# Supplementary Note: A nanobody interface on an Agrococcus Aha1-type domain

## The surface under the binder

The binder covers a largely acidic face of the target, where a long helix lies beside the edge of a β-sheet. The helix offers small residues and backbone between charged side chains, and the sheet offers aromatic and aliphatic side chains next to glutamates. The target is the activator of Hsp90 ATPase homologue 1/2-like C-terminal domain-containing protein from Agrococcus, possibly a single domain of it. The binder is a nanobody, which reaches the target through three loops, CDR1, CDR2 and CDR3. All structures were modelled, and whether a substitution strengthened, weakened or maintained binding was likewise decided by computation, not by experiment.

Target sequence: MPEFENPPATVDVPGVRVTRIVAVDADRGTVWRCLTEPELLARWLGDIAAFPDGVVAGATGRFAWTGEVVLAARIRELEPGSRFVFDWAEGILSDKASTVEMTLRDVDGQTQVHLVESGFPLEGDDASKRESLRALAAGWTVELDELVDLAEHLESASS

Starting nanobody sequence: QVQLQESGGGLVQAGGSLRLSCTASGRTSRIYSMGWFRQAPGKDREFVAAIILSIGITDNAGSVKGRFTISRDNAKNTVYLQMNSLKPEDTAVYYCAADRNFYGRFSDNPAYWGQGTQVTVSS

Predicted complex (target, then binder):
Amino acid sequence: MPEFENPPATVDVPGVRVTRIVAVDADRGTVWRCLTEPELLARWLGDIAAFPDGVVAGATGRFAWTGEVVLAARIRELEPGSRFVFDWAEGILSDKASTVEMTLRDVDGQTQVHLVESGFPLEGDDASKRESLRALAAGWTVELDELVDLAEHLESASS
Amino acid sequence: QVQLQESGGGLVQAGGSLRLSCTASGRTSRIYSMGWFRQAPGKDREFVAAIILSIGITDNAGSVKGRFTISRDNAKNTVYLQMNSLKPEDTAVYYCAADRNFYGRFSDNPAYWGQGTQVTVSS
């Protein structure tokens, strides 16, 4: 086995949730920058992350993938170095938004990122919902692996 | 960073079958999905099929559902497009495409493209 490998995201079909926990070999401050600086956000979550009024609680913004899908976002909670929660939805924010929660903890000399996305407005039968959640979980597996790589790169460059 | 190489194109009679292959090389660890687009003369490029590499979930354009099947062999970094019941309107250059994650979705404008392979369906 290589040094501890982060497990993939998992789904909770009854709870309509996707969860991923990753260990990052970087300081919590470095990881926090990757979550809250729009130019760093855009290197692992979308191609564009824009918050015109800054990344602060209550601020609105957007994530975009190269002129295709645009998700409107609103920051619900922001506790520096610790917790970042936002709602997002394709088009406009509505009761159809899902919520992304990211919590940081120091664990055994690493930073643990605990991500949960929930509240998806999924439609269809149970099989269709399960497939949608599995696709989203596969997506978060890739995105958080990108976050890990970015944060560890920034950490080694600053040393 | 990622190179895509198509193979398997050619001339086939209507009603026939053809199998396209696309092999990825280079920095492939971050590829979320691979798929196929096609462009007929005088038309815009259109989506054909895509697959999420890690979990095998697929999507097909309505015009090819039931006739084309996309599959993968992750050990070979290869995806396949099995094309059955071919029609003259399937004639096009078929492009392999690959993308990094698009929020659990397939992109209409993937990051990586092959050079294309010609498929010609004669009547």
């Amino acid at each position: 086995m290589p040094e501890f490998e982060n497990p993939p995201a998992t789904v909770d079909v009854p709870g309509v949730r996707v969860t991923r926990i990753v260990a990052v070999d970087a300081d919590r401050g470095t990881v926090w920058r990757c979550l809250t600086e729009p130019e760093l956000l855009a290197r692992w979550l979308g191609d564009i992350a824009a918050f015109p009024d800054g990344v602060v609680a209550g601020a609105t913004g957007r994530f975009a993938w190269t002129g295709e899908v645009v998700l409107a976002a609103r920051i619900r909670e922001l506790e520096p170095g610790s917790r970042f929660v936002f709602d997002w939805a394709e088009g406009i924010l509505s009761d159809k938004a899902s919520t992304v929660e990211m919590t940081l903890r120091d664990v055994d000399g690493q930073t643990q990122v605990h991500l949960v996305e929930s509240g998806f407005p999924l439609e269809g039968d149970d099989a269709s919902k399960r497939e949608s959640l599995r696709a989203l979980a596969a997506g978060w597996t890739v995105e958080l692996d990108e976050l890990v790589d970015l944060a560890e790169h920034l950490e080694s460059a600053s040393s | 960073q990622v190179q895509l190489q198509e193979s398997g194109g050619g001339l086939v009679q209507a009603g026939g079958s053809l199998r396209l292959s696309c092999t990825a090389s280079g920095r492939t660890s971050r590829i979320y999905s691979m798929g196929w687009f096609r462009q007929a003369p005088g038309k815009d490029r259109e989506f054909v099929a895509a697959i999420i590499l890690s979990i095998g979930i697929t999507d097909n354009a309505g015009s090819v559902k039931g006739r084309f099947t996309i599959s993968r062999d992750n050990a070979k970094n290869t995806v396949y497009l099995q094309m059955n019941s071919l029609k003259p309107e399937d004639t096009a250059v078929y492009y392999c495409a690959a993308d990094r994650n698009f929020y659990g979705r397939f992109s209409d404008n993937p990051a990586y493209w092959g050079q294309g392979t010609q498929v010609t369906v004669s009547s």

Residues are numbered sequentially along each chain as shown, not by an antibody scheme.

In the starting model, the binder's CDR1 placed Arg30 against the target's Glu146, with salt bridges to Glu146 and Asp149, while Tyr32 hydrogen-bonded to the backbone of Ala135 and lay against Ala138 and Gly139. From CDR2, Ile52 met Ala135, Ile55 met Arg134 and Ala138, and Ile57 met Glu131, all on the target's long helix. From CDR3, Tyr103 sat among the target's Leu71, Trp88, Glu117 and Leu136, with hydrogen bonds to Trp88 and Glu117, and Asn109 bonded through its backbone to Glu68. Each step below made one or more substitutions in the working design, which was replaced only when a variant was predicted to be better.

## CDR2 over the helix, CDR3 along the strands

The first step combined Ile57→His/Asn101→Gln. In the binder, Ile57 of CDR2 rested on the target's Glu131, and Asn101 of CDR3 made only slight contact with the target's Trp65. Binding was evaluated for the pair, which was predicted to hurt binding, so the starting design was kept. The model did not settle on a reliable placement, so no new contacts can be read. The two changes were not separated, and the cause remains open.

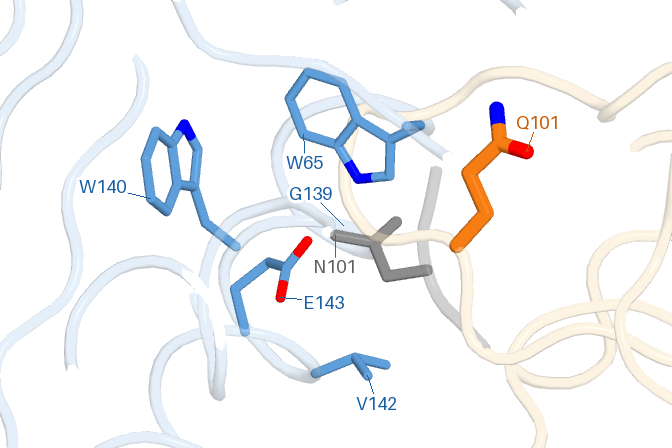
The binder's Asn101→Gln, laid onto the earlier design's pose, near the target's Trp65, Gly139, Trp140, Val142 and Glu143, with the old side chain gray, the new one orange and the target's residues blue. Only one of the repeated predictions is pictured each time, with dashes for its possible hydrogen bonds; the text follows the consensus of the predictions, so the two can differ.

The second step was Asp108→Ser, in CDR3. The binder's Asp108 lay at the margin of the interface, just within reach of the target's Glu68. Predicted binding after Asp108→Ser was on par with that of the working design, which was left as it was. Ser108 had no lasting contact with the target. Elsewhere, the binder's Asn109 gained a backbone-to-backbone hydrogen bond with Gly67, while Tyr103 lost its bond to Trp88. A marginal side chain probably has little to lose, whatever its charge.

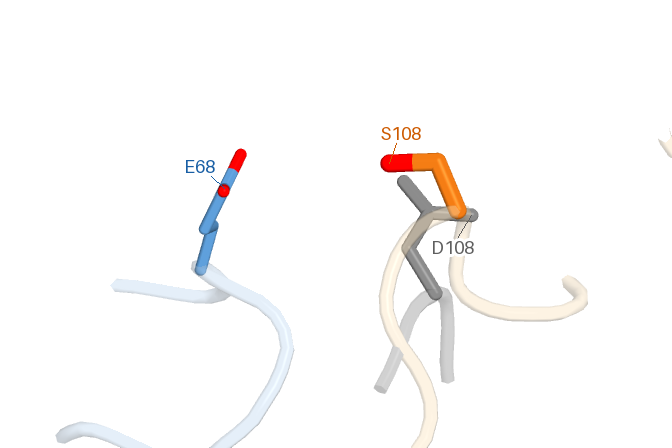
The binder's Asp108→Ser beside the target's Glu68.

The third step was Ile55→Thr, in CDR2. The binder's Ile55 packed against the target's Arg134 and Ala138 on the helix. Grafting Ile55→Thr onto the working design was predicted to loosen its grip on the target, and the substitution was dropped. The modelled pose was too uncertain to show what Thr55 touched. Threonine is smaller and more polar than isoleucine, so a loss of hydrophobic contact is the likely reason.

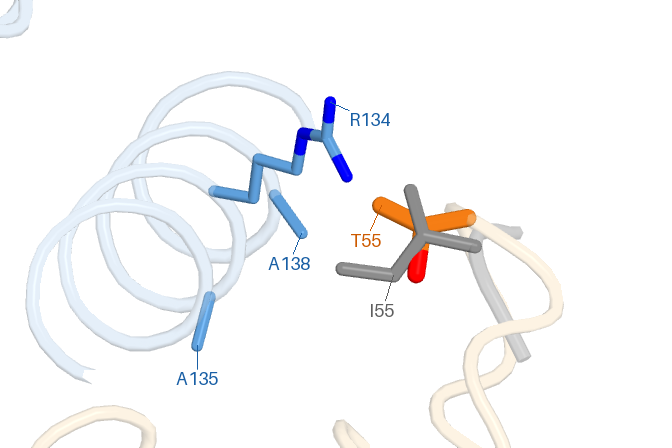
The binder's Ile55→Thr near the target's Arg134, Ala135 and Ala138.

The fourth step returned to that position with Ile55→Asp/Asp108→His. The binder's Ile55 still packed on the target's Arg134 and Ala138, and Asp108 still only grazed Glu68. Binding was evaluated for the pair, which was predicted to hurt binding, and the working design stood. Neither new side chain could be placed with confidence. An aspartate might have been expected to pair with Arg134, but any such gain apparently did not make up for the lost hydrophobic side chain, if position 55 was indeed the cause.

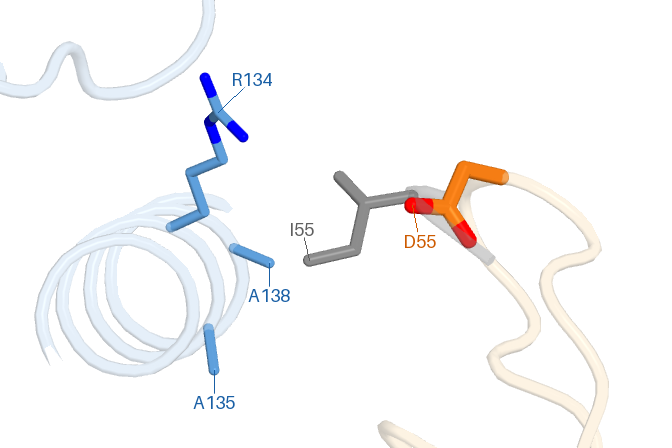
The binder's Ile55→Asp near the target's Arg134, Ala135 and Ala138.

The fifth step was Arg100→Glu, in CDR3. The binder's Arg100 made light contact with the target's Asp47 and Glu146, both acidic. Predicted binding after Arg100→Glu was worse than that of the working design, and the arginine was retained. No dependable pose emerged for Glu100. Because this was the only change, the result can be assigned to it: a negative charge was probably repelled where a positive one had been attracted.

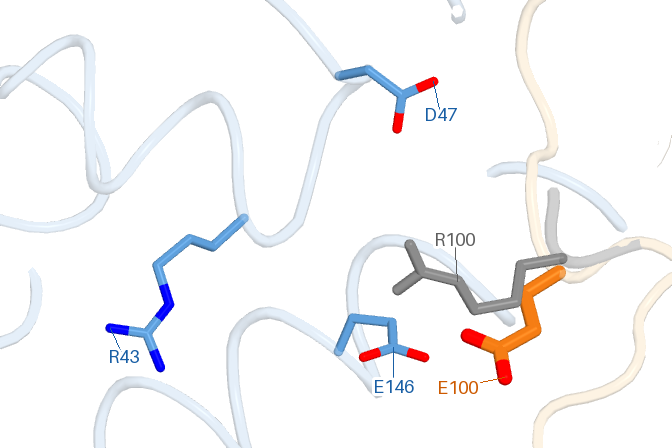
The binder's Arg100→Glu, laid onto the earlier design's pose, near the target's Arg43, Asp47 and Glu146.

The sixth step joined Ile52→Gln/Tyr103→Ala/Asn109→Ser. In the binder, Ile52 packed on the target's Ala135. Tyr103 packed on Leu71, Trp88, Glu117 and Leu136 and hydrogen-bonded to Trp88 and Glu117. Asn109 lay on Glu68 and bonded to it through its backbone. Grafting the three onto the working design was predicted to loosen its grip on the target, and none was carried forward. The model gave no trustworthy view of the new contacts. Removing the large aromatic side chain at 103 is a plausible contributor, but the trio cannot be divided.

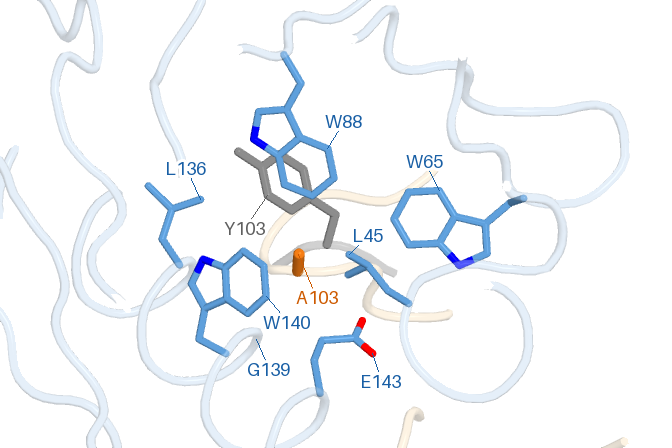
The binder's Tyr103→Ala near the target's Leu45, Trp65, Trp88, Leu136, Gly139, Trp140 and Glu143.

## CDR2 at positions 54 and 57, CDR3 at position 103

The seventh step was Ser54→Asn/Tyr103→Arg. The binder's Ser54, in CDR2, scarcely reached the target's Ala138, and Tyr103 held the contacts just described. Binding was evaluated for the pair, which was predicted to help binding by a large margin, and both substitutions entered the working design. Asn54 packed on Ala138 and its side chain hydrogen-bonded to that residue's backbone. Arg103 packed on Trp65, Leu71 and Trp88 and formed a salt bridge with Glu117. The binder's Ser29 also gained a hydrogen bond to Glu146. The opposite charge facing Glu117 probably helped, though the share of each substitution is unknown.

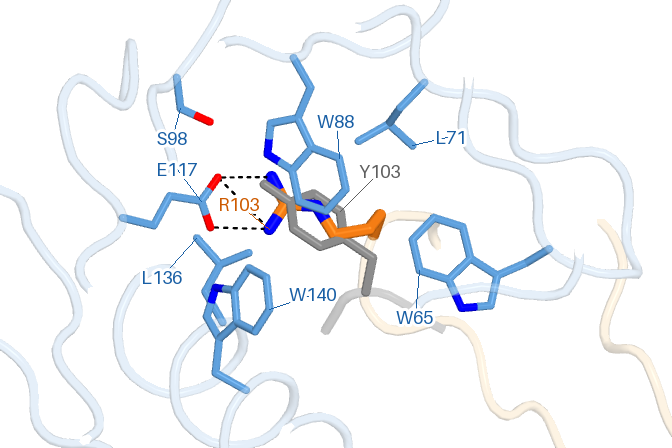
The binder's Tyr103→Arg near the target's Trp65, Leu71, Trp88, Ser98, Glu117, Leu136 and Trp140.

The eighth step was Ile57→Gln, made alone. The binder's Ile57 packed against the target's Glu131. Predicted binding after Ile57→Gln was better than that of the working design, and Gln57 was carried forward. It packed on the same glutamate, so the contacts hardly explain the gain. A polar amide may suit a charged neighbor better than a hydrocarbon side chain does, although polarity alone cannot be the whole rule, since histidine here had been part of an unfavorable pair.

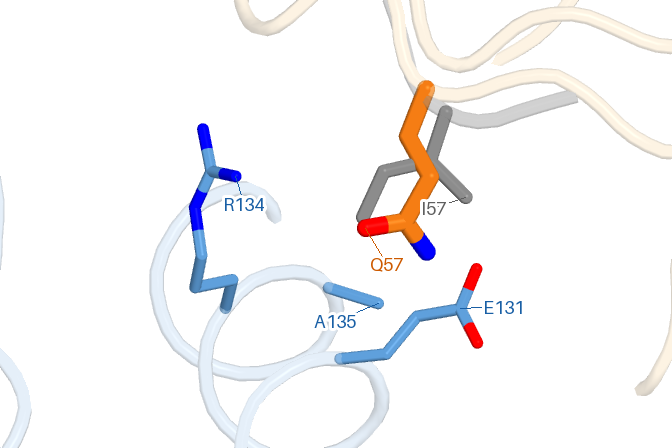
The binder's Ile57→Gln near the target's Glu131, Arg134 and Ala135.

The ninth step was Ser33→Ala, in CDR1. The binder's Ser33 had no lasting contact with the target. Grafting Ser33→Ala onto the working design was predicted to leave its grip on the target unchanged, and the serine stayed. Ala33 made no lasting contact either, which fits a small change away from the interface.

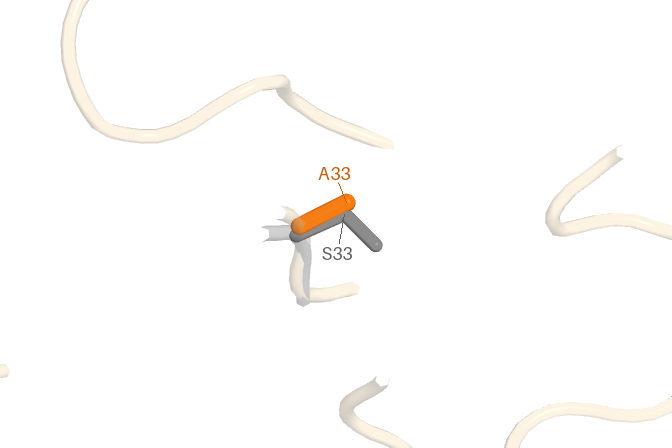
The binder's Ser33→Ala, with no target residue close enough to be drawn.

## CDR3 beside Glu68, Trp65 and Trp88

The tenth step made three substitutions in CDR3, Asp99→His/Asn101→Asp/Phe106→Met. The binder's Asp99 just touched the target's Thr66, Asn101 now packed on Trp65 and Val69, and Phe106 had no lasting contact. Binding was evaluated for the trio, which was predicted to help binding, and all three joined the working design. His99 packed on Glu68 and hydrogen-bonded to it. Asp101 kept Trp65 and Val69, added Glu68, and bonded to Glu68 through its backbone despite the like charge nearby. Met106 still touched nothing. Arg100 gained a side-chain bond to the backbone of Thr66 and a backbone bond to Glu68; Ala111 also gained a backbone bond to Glu68 but lost its packing on Thr66. Replacing an acid with histidine near Glu68 may have eased repulsion, but the three effects were not separated.

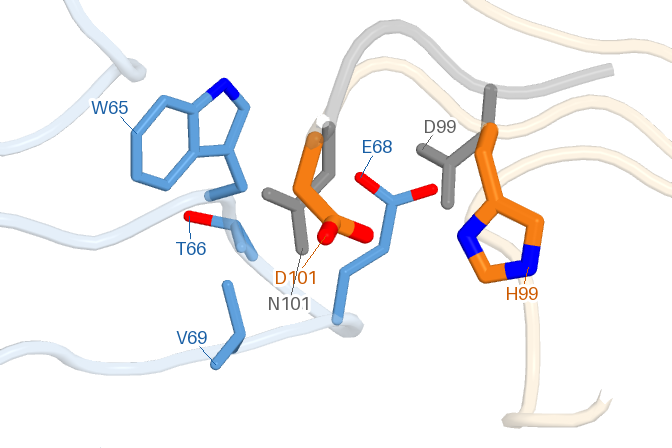
The binder's Asn101→Asp and Asp99→His near the target's Trp65, Thr66, Glu68 and Val69.

The eleventh step was Asn54→Phe/Arg103→Ile. The binder's Asn54 packed on the target's Ala138 and bonded to its backbone, and Arg103 packed on Trp65, Leu71 and Trp88 with a salt bridge to Glu117. Predicted binding after the pair was far worse than that of the working design, which was kept. Phe54 packed on Ala138 and Thr141, and Ile103 still packed on Trp65, Leu71 and Trp88. Since hydrophobic contact survived at both positions, the missing polar and charged interactions are the likelier reason.

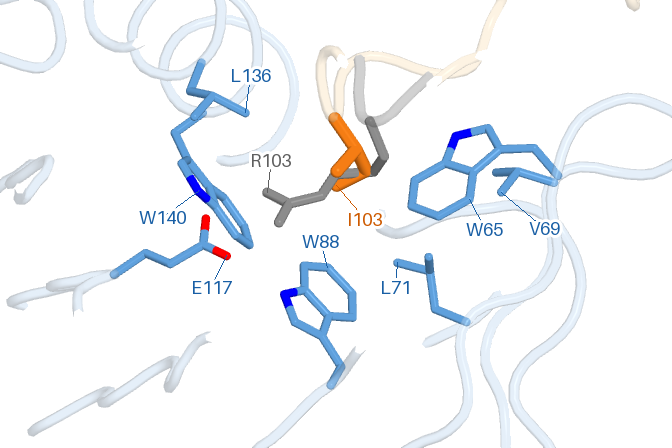
The binder's Arg103→Ile near the target's Trp65, Val69, Leu71, Trp88, Glu117, Leu136 and Trp140.

The twelfth step, Asn54→Ser/Arg103→Tyr, restored the starting residues at two positions while leaving the other accepted substitutions in place. The binder's Asn54 and Arg103 had the contacts given above. Grafting this pair onto the working design was predicted to loosen its grip on the target, and it was not adopted. Ser54 again only skimmed Ala138. Tyr103 packed on Leu71, Trp88 and Leu136 and hydrogen-bonded to Ser98 and Glu117. Those bonds evidently did not compensate, perhaps because tyrosine carries no charge to balance Glu117.

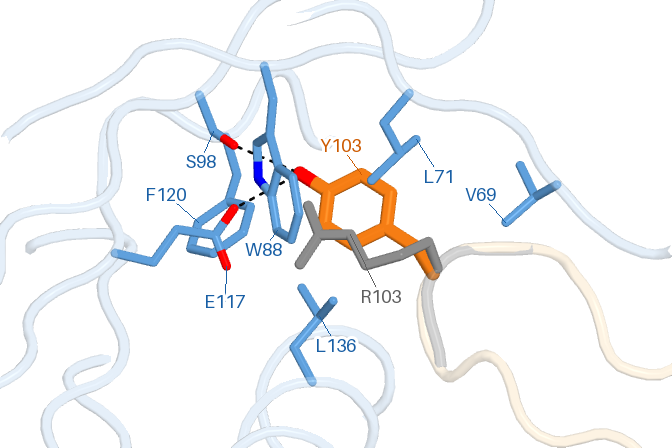
The binder's Arg103→Tyr near the target's Val69, Leu71, Trp88, Ser98, Glu117, Phe120 and Leu136.

The thirteenth step was Phe102→Met/Arg103→Glu. The binder's Phe102 packed on the target's Trp65, Leu136, Gly139, Trp140 and Glu143, next to Arg103 with its salt bridge to Glu117. Binding was evaluated for the pair, which was predicted to hurt binding severely, and the working design was unchanged. The new side chains had no reliable placement. Setting a glutamate near Glu117 probably caused repulsion, although the loss of the aromatic ring at 102 may also have counted.

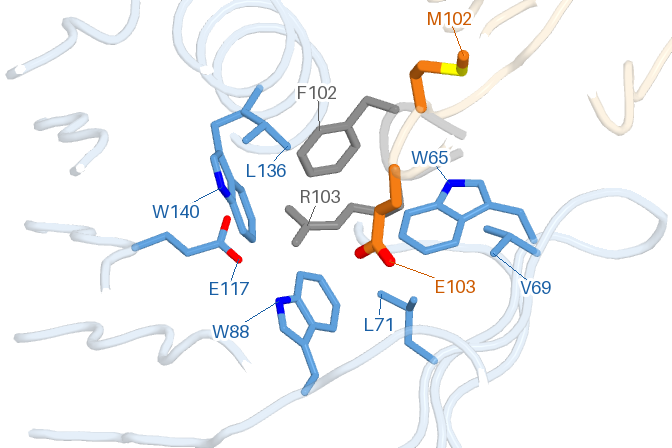
The binder's Arg103→Glu and Phe102→Met, laid onto the earlier design's pose, near the target's Trp65, Val69, Leu71, Trp88, Glu117, Leu136 and Trp140.

## CDR1 and its neighboring loops

The fourteenth step was Arg30→Val/Ile55→Trp. The binder's Arg30 now hydrogen-bonded to the backbone of the target's Arg43, Trp44 and Gly46, packed on Trp44 and Glu146, and formed a salt bridge with Glu143. Ile55 packed on Arg134 and Ala138. Predicted binding after the pair was far worse than that of the working design, and neither was kept. Val30 retained only packing on Glu146, while Trp55 touched the same two residues as before. Gln57 lost its contacts with Glu131, and Arg100 exchanged its bond to the backbone of Thr66 for packing on Trp65. The lost charge and hydrogen bonds at 30 are a probable cause, but the bulk of Trp55 cannot be excluded.

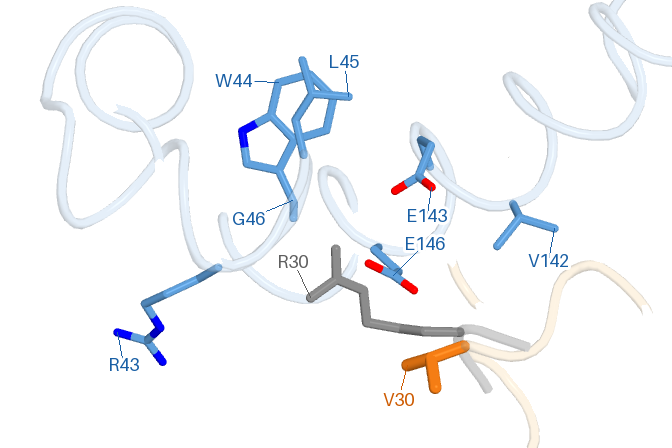
The binder's Arg30→Val near the target's Arg43, Trp44, Leu45, Gly46, Val142, Glu143 and Glu146.

The fifteenth step was Gln57→Asn/Arg103→Leu/Ala111→His. The binder's Gln57 packed on the target's Glu131 and hydrogen-bonded to its backbone, Arg103 was as before, and Ala111 lay on Glu68 with a backbone bond to it. Grafting the three onto the working design was predicted to loosen its grip on the target greatly, and they were discarded. The pose was too unsure to give new contacts. Leucine at 103 cannot supply the charge that faced Glu117, which may account for part of the loss.

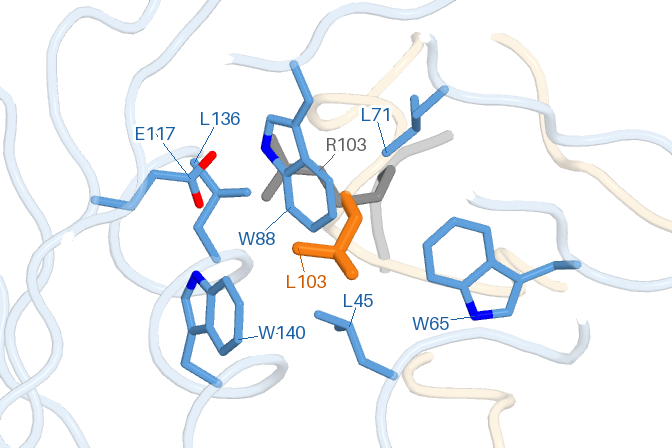
The binder's Arg103→Leu near the target's Leu45, Trp65, Leu71, Trp88, Glu117, Leu136 and Trp140.

The sixteenth step was Tyr32→Ile/His99→Asp/Asn109→Glu. The binder's Tyr32 packed on the target's Ala138 and Gly139 and bonded to the backbone of Ala135, His99 packed on and bonded to Glu68, and Asn109 lightly touched Gly67 and Glu68. Binding was evaluated for the trio, which was predicted to hurt binding severely, and the working design remained. Ile32 packed on Val142 instead, Asp99 had no lasting contact, and Glu109 kept the same light touch. Arg30 lost its bonds to the backbone of Arg43 and Trp44 but gained a salt bridge with Asp47; Arg100 lost its bond to the backbone of Thr66, and Arg103 newly packed on Leu136. Two added acids near Glu68 are a likely source of repulsion, though Tyr32 may matter as much.

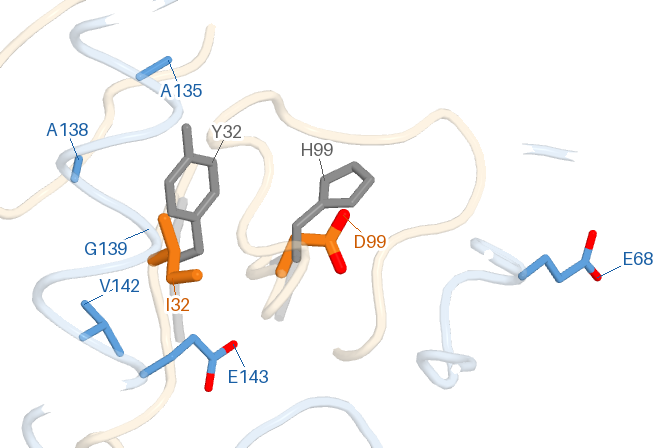
The binder's Tyr32→Ile and His99→Asp near the target's Glu68, Ala135, Ala138, Gly139, Val142 and Glu143.

The seventeenth step was Arg30→His/Phe102→Leu/Arg103→Trp. The binder's Arg30, Phe102 and Arg103 had the contacts already described, spanning the target's helix, Trp65 and Glu117. Predicted binding after the three was far worse than that of the working design, so all three were rejected. No firm pose was obtained. The loss of a full positive charge at 103 is a reasonable suspect, since tryptophan keeps bulk and aromaticity but cannot form a salt bridge.

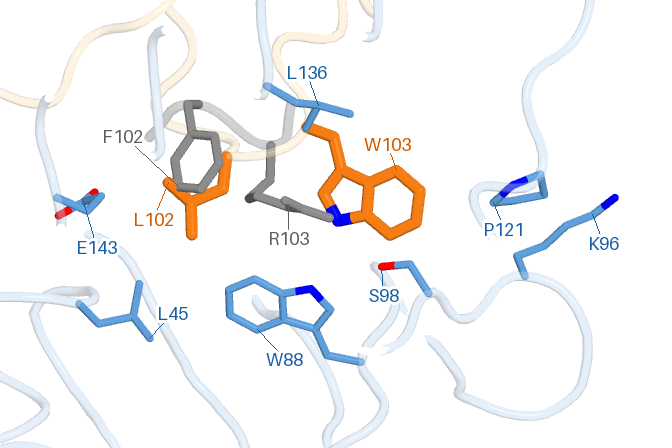
The binder's Arg103→Trp and Phe102→Leu near the target's Leu45, Trp88, Lys96, Ser98, Pro121, Leu136 and Glu143.

## The assembled interface

The best design overall was the one reached at the tenth step. It differs from the start by Ser54→Asn, Ile57→Gln, Asp99→His, Asn101→Asp, Tyr103→Arg and Phe106→Met, and its binding was predicted to be far better than that of the starting nanobody.

Best design sequence: QVQLQESGGGLVQAGGSLRLSCTASGRTSRIYSMGWFRQAPGKDREFVAAIILNIGQTDNAGSVKGRFTISRDNAKNTVYLQMNSLKPEDTAVYYCAAHRDFRGRMSDNPAYWGQGTQVTVSS

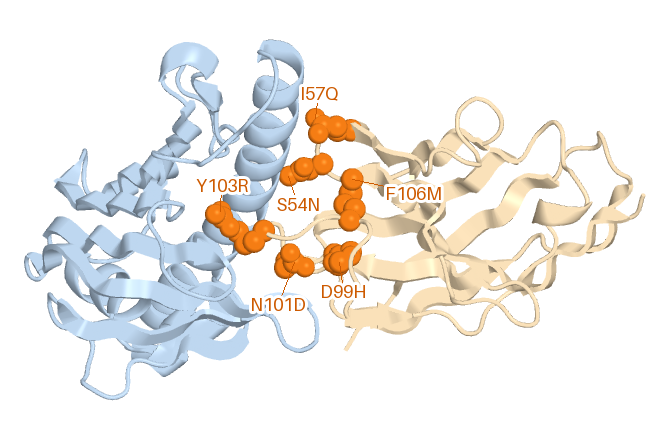
The whole final complex, with the target pale blue, the binder pale orange and the side chains that differ from the start shown as orange spheres.

## What this target wants from a binder

The predictions favor basic side chains where the binder meets the target's acidic patches. Position 103 is the clearest case: arginine, which packs beside Trp88 and pairs with Glu117, was favored over tyrosine, isoleucine, leucine, tryptophan and glutamate, though always with other changes alongside. Arg100, near Asp47, should not become glutamate, a result seen in isolation. Arg30, near Glu143 and Glu146, also appears worth keeping, though it was only changed in combinations.

On the helix, position 55 favors a medium-sized hydrophobic side chain against Arg134 and Ala138. Threonine alone was unfavorable, and aspartate and tryptophan fared no better in combinations. Position 57 favors glutamine over isoleucine beside Glu131, while histidine and asparagine appeared only in unfavorable groups. Asparagine at 54, able to bond to the backbone of Ala138, looks preferable to serine or phenylalanine, again without isolation. Tyr32 and Phe102 are probably best left aromatic, with the same doubt.

Near Glu68, histidine at 99 seems preferable to aspartate, but an acid is not always excluded, since Asp101 belongs to the best design. Positions 33 and 108 tolerated a small neutral residue and offer little leverage. Above all, the predictions advise against placing new acids opposite the target's glutamates and aspartates, and against trading a charged or hydrogen-bonding contact for hydrophobic bulk alone.